# Mutating a nanobody against a thioesterase

The target is a thioesterase from an Oceanospirillaceae bacterium.

Target sequence: MISLEQLKKDYVDVIPVVVKWGEMDAFQHVNNTVYIRYIEDGRLGIFERLGMAEDLRATNKGPIFASITCDYLAPVTYPDTVWVASNIQQTSDKKITLEQVIYSEKLGKLAAKATSLCIYYDYQALRSCEITKNISQALDELNS

Starting nanobody, numbered sequentially along the chain: EVQLVESGGGLVQAGGSLRLSCVASGITFGSYSMAWYRQPPGNERDWVATIYKENTAYADSVKGRFTVSRDNAKNTLYLQMNSLEPEDTATYYCWDSRRRIWGQGTLVTVSS

All structures and binding changes here are computer predictions, not laboratory measurements.

## Trial 1

Let's talk about Y52→I/N55→F. It is predicted to hurt binding badly. In the binder's CDR2, Y52 lies against target I15, P16 and G45 and hydrogen-bonds to the D41 backbone. Binder N55 rests on target P16, V17 and V18, hydrogen-bonding to the V18 backbone. Neither new side chain can form such bonds, which may explain why no reliable pose emerges. The starting sequence remains the working design.

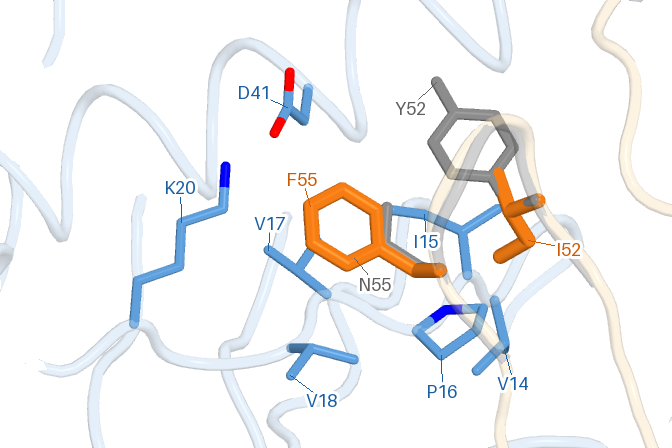
Y52→I/N55→F overlaid on the earlier pose near target I15, P16, V18 and D41, with old side chains gray, new ones orange and target residues blue. Only one of the repeated predictions is pictured each time, with dashes for its possible hydrogen bonds; only those that persist from model to model count as bonds in the text.

## Trial 2

With S97→F/R98→H, the predicted association seems to deteriorate sharply. In CDR3, the S97 backbone hydrogen-bonds to target R49, while R98 leans on R49 and forms a salt bridge with target E54. The variant has no dependable placement. Added bulk at 97 or lost charge at 98 could be responsible, and both mutations are dropped.

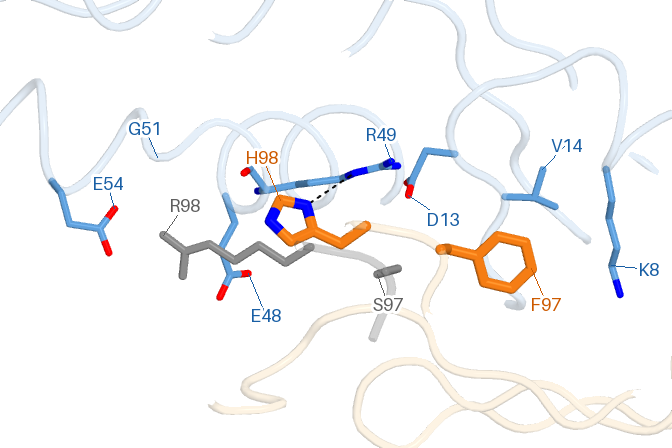
S97→F/R98→H near target D13, R49 and E54.

## Trial 3

G30→D/E54→L greatly weakens predicted binding. Binder G30, in CDR1, only grazes target E48, and aspartate puts a negative charge beside that glutamate, a plausible source of repulsion. In CDR2, binder E54 brushes target K20, whereas leucine finds no steady partner. Binder Y32 gains contacts with target D13 and R49, but the S31 backbone bond to target E48 is lost. Neither mutation is kept.

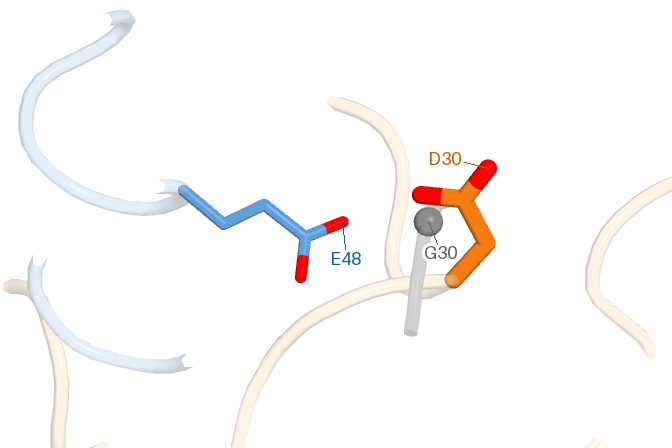
G30→D beside target E48.

## Trial 4

Applied to this binder, Y32→V/N55→S is predicted to be highly detrimental, leaving the pose uncertain. Y32, in CDR1, rests against target E48, and valine has much less reach. Serine at 55 is polar but perhaps too short to reproduce asparagine's bond to the target V18 backbone. The working design stands.

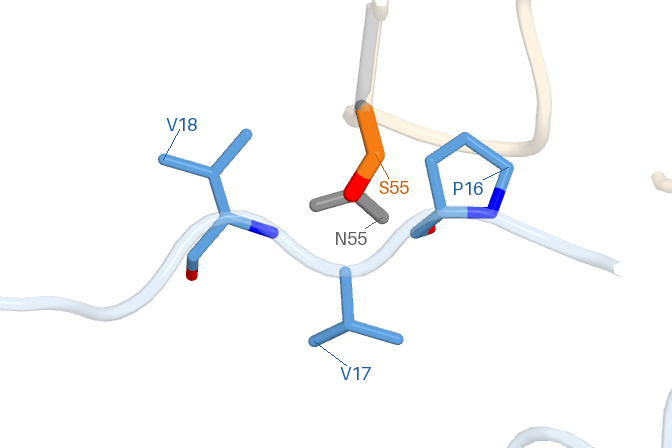
N55→S overlaid on the earlier pose, with target P16, V17 and V18.

## Trial 5

Let's talk about S31→Q/S97→Q. It is predicted to help binding, and both mutations enter the working design. In CDR1, Q31 gives up serine's hydrogen bonds to target E48 and has no stable contact. Q97 keeps the backbone bond to target R49 and adds hydrogen bonds to D13 and the V14 backbone.

Glutamine's long, amide-tipped side chain suits this polar strand edge and probably drives the gain, though it is not tested alone. The improvement comes even as binder Y52 loses target D41 and G45, and R98 loses its salt bridge.

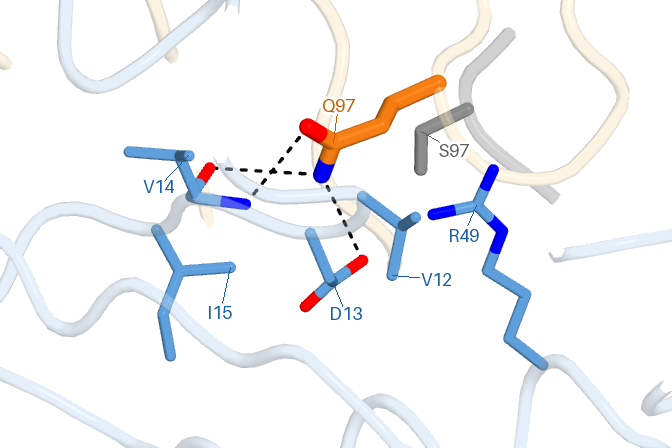
S97→Q with target D13, V14 and R49.

## Trial 6

With S33→V, the predicted association seems to improve. This CDR1 serine hardly reaches target V14 and I15, whereas valine packs against I15. A compact hydrophobic group is likely a better neighbor for isoleucine than a hydroxyl is. Binder A57 slips away from target P16, but V33 is carried forward.

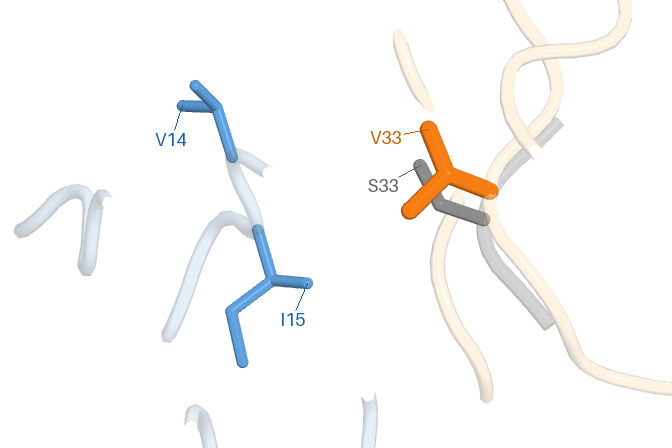
S33→V beside target V14 and I15.

## Trial 7

R98→K/R100→Y weakens predicted binding. K98 still lies against target R49 but lacks the backbone hydrogen bond that R98 now makes to it. Binder R100, also in CDR3, packs against target L142 and bonds to its backbone, at the price of sitting near the positive R49. Tyrosine removes that charge and packs against R49, but abandons L142. The lost bonds seem to outweigh the relief, so both arginines stay.

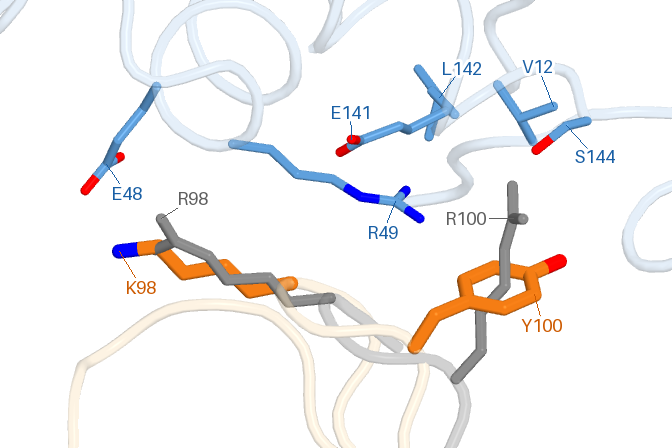
R98→K/R100→Y with target R49 and L142.

## Trial 8

Applied to this binder, Y32→R/T50→Y is predicted to be detrimental. In the working design, Y32 hydrogen-bonds to target D13 and touches G45 and R49. Arginine holds none of these, perhaps because R49 repels it. In CDR2, T50 contacts target P16 and W83, while tyrosine keeps W83 and exchanges P16 for K8 and V14. Either change could carry the cost, and the pair is discarded.

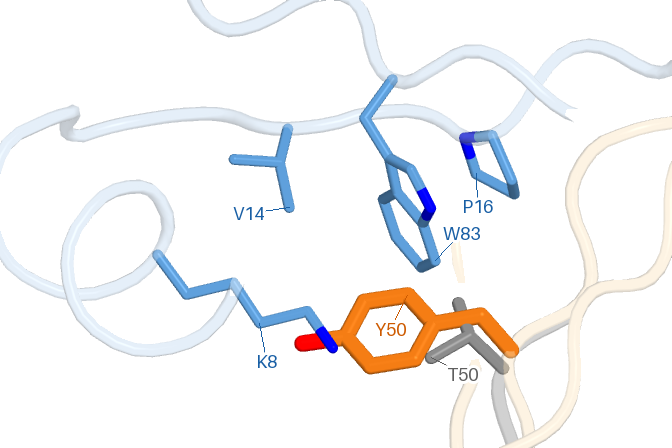
T50→Y among target K8, V14, P16 and W83.

## Trial 9

Let's talk about N55→L/R100→E. It is expected to hurt binding severely, and no convincing complex forms in the model. Leucine is close to asparagine in size but cannot hydrogen-bond to the target V18 backbone. Glutamate might complement target R49, yet it cannot donate a bond to the L142 backbone as arginine can. Neither is adopted.

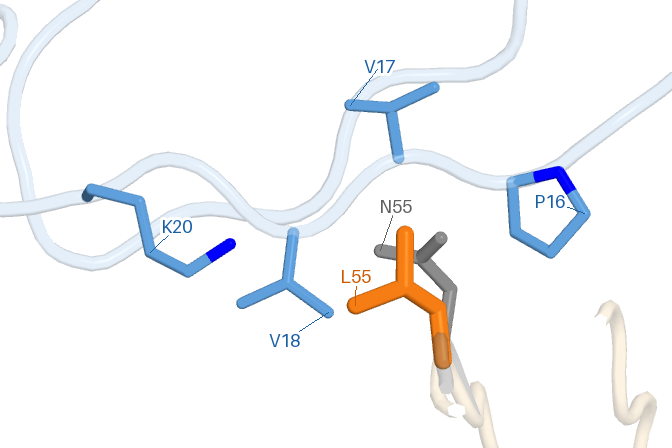
N55→L overlaid on the earlier pose, with target P16, V17 and V18.

## Trial 10

With Q97→Y, the predicted association seems to deteriorate drastically, and the binder's placement becomes unreliable. This single change removes the amide that bonds to target D13 and the V14 backbone. Tyrosine has a polar tip too, but its rigid ring probably cannot fit the same geometry. Q97 is retained.

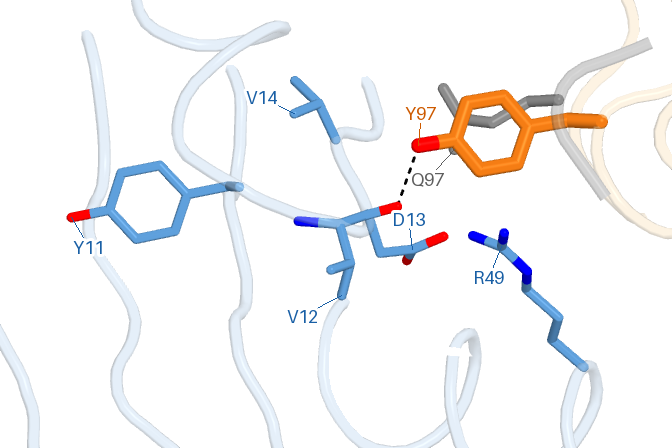
Q97→Y near target D13, V14 and R49.

## Trial 11

Y52→F/Q97→F greatly weakens predicted binding and yields no trustworthy pose. Phenylalanine at 52 preserves the ring that lies on target I15 and P16, removing only the hydroxyl. At 97, it replaces the hydrogen-bonding amide with a ring. Since an aromatic at 97 is already damaging alone, this says little about position 52. Both are set aside.

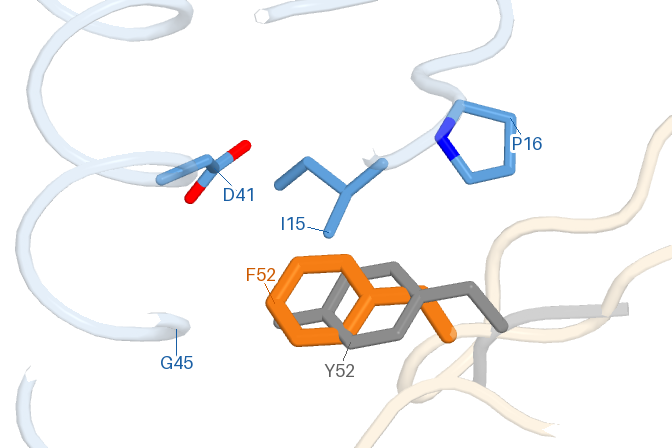
Y52→F with target I15, P16, D41 and G45.

## Trial 12

Applied to this binder, V33→I/R100→K is predicted to be strongly detrimental. I33 still packs against target I15. K100 keeps a positive charge near target R49 while losing hold of L142. Binder R98 regains its salt bridge with target E54 but loses its backbone bond to R49, and Q97 and T50 lose target V14 and W83, respectively. These conservative-looking swaps apparently disturb the wider fit and are not kept.

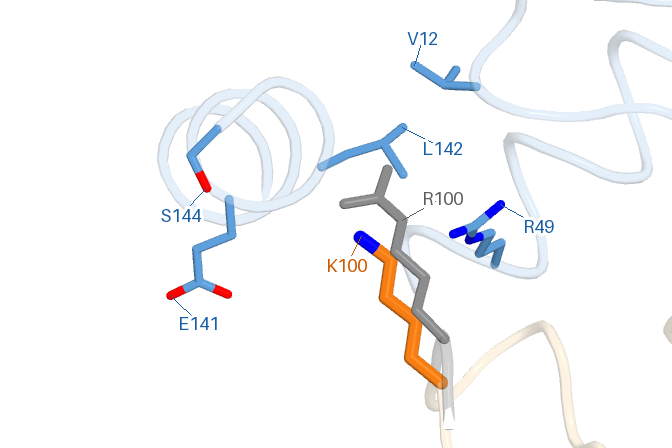
R100→K near target R49 and L142.

## Trial 13

Let's talk about N55→F. Alone, it is predicted to hurt binding badly, with no credible pose. Target P16, V17 and V18 look inviting for a hydrophobic ring, but a strand also exposes polar backbone groups. Asparagine satisfies one at V18, whereas phenylalanine cannot and may also crowd the site. N55 stays.

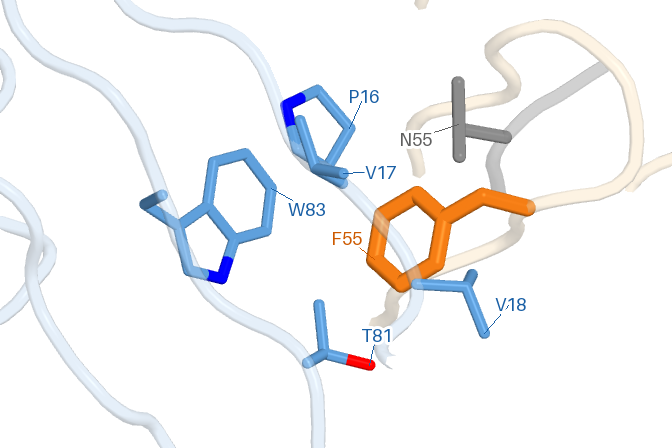
N55→F near target P16, V17 and V18.

## Trial 14

With R98→V/R100→K, the predicted association seems to deteriorate greatly. V98 touches target R49 without the backbone bond, and K100 again keeps the like charge while losing target L142. Binder Y32 also shifts from target D13 and G45 toward E48. Charge alone seems a poor substitute for arginine's reach and hydrogen bonding at 100, although the effects are not separated. The working design is unchanged.

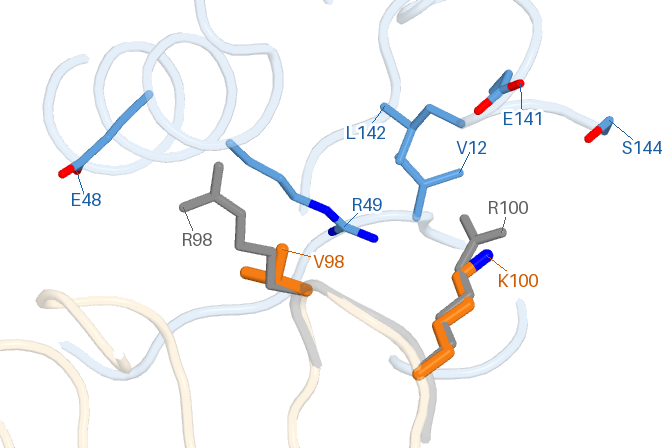
R98→V/R100→K with target E48, R49 and L142.

## Trial 15

V33→M sharply weakens predicted binding. Methionine loses valine's packing against target I15 and only skims V14, while neighboring binder Y32 loses target G45. Hydrophobicity appears insufficient here, and the short, branched shape probably matters. V33 remains.

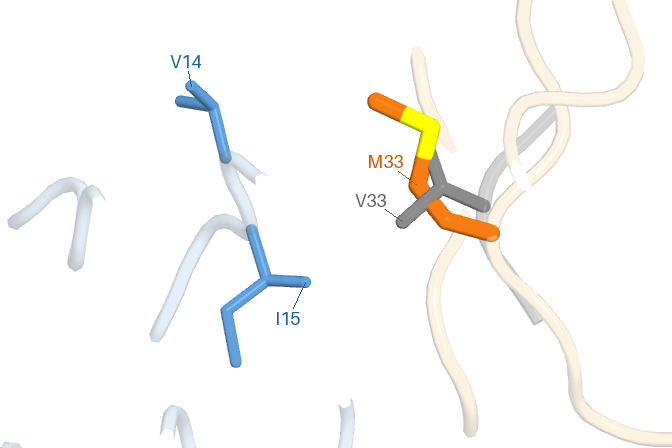
V33→M beside target V14 and I15.

## Trial 16

Applied to this binder, Y32→Q/T50→W is predicted to be beneficial, and both mutations join the working design. Q32 surrenders tyrosine's bond to target D13 and only brushes E48 and R49. W50 keeps threonine's contacts with target P16 and W83 and extends to K8 and V14.

Unlike tyrosine in trial 8, the broad indole covers this largely nonpolar patch without giving up P16. That is a likely source of the gain, but the two trials also differ at 32. The gain comes despite binder framework D46 now lying near the like-charged target E5.

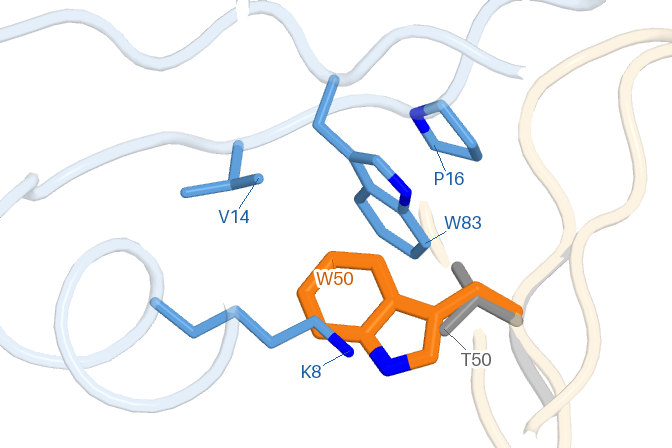
T50→W among target K8, V14, P16 and W83.

## Trial 17

Let's talk about N55→W. It is predicted to hurt binding severely, leaving no well-defined pose. Although tryptophan can donate a hydrogen bond, its bulk probably prevents it from meeting the target V18 backbone as asparagine does. The mutation is dropped.

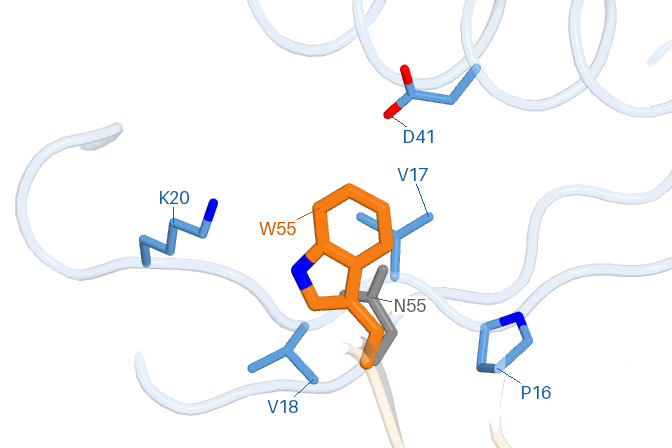
N55→W overlaid on the earlier pose, with target P16, V17 and V18.

## What this target wants from a binder

The best design comes from trial 16 and carries S31→Q/Y32→Q/S33→V/T50→W/S97→Q. It is predicted to bind far better than the start, with a confidently modelled interface.

Final sequence: EVQLVESGGGLVQAGGSLRLSCVASGITFGQQVMAWYRQPPGNERDWVAWIYKENTAYADSVKGRFTVSRDNAKNTLYLQMNSLEPEDTATYYCWDQRRRIWGQGTLVTVSS

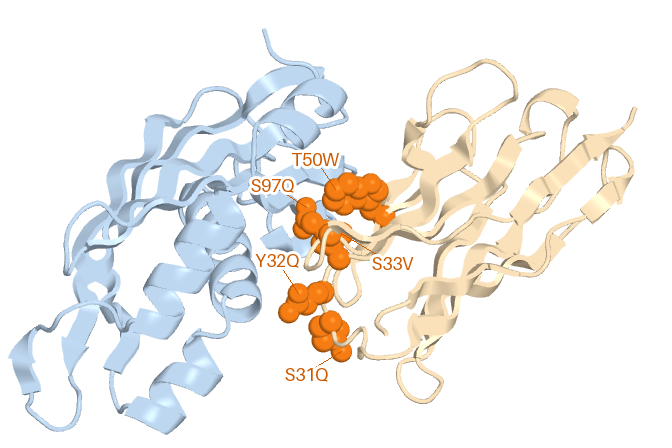
The final complex, with the target pale blue, the binder pale orange and side chains that differ from the start as orange spheres.

The predictions favor covering the target's V14, I15, P16 and W83 with well-fitted nonpolar groups: compact valine at binder position 33, tryptophan at 50 and the Y52 ring. Binder W47 and A57 support this patch, and framework K63 pairs with target E105, though these three go untested.

On either side, the predictions favor amides that meet the strand's backbone, with binder N55 bonding to target V18 and Q97 to V14 and D13's polar groups. They also favor keeping binder R98 against target R49 and R100 against L142, even with like charges close together, although these arginines are only ever changed in paired mutations. Binder Q31 and Q32 contribute little direct contact.

The clearest things to avoid, as modelled, are aromatics at binder positions 55 and 97 and methionine at 33. Paired trials add weaker warnings against serine or leucine at 55, lysine at 100 and an acidic residue at 30, beside target E48.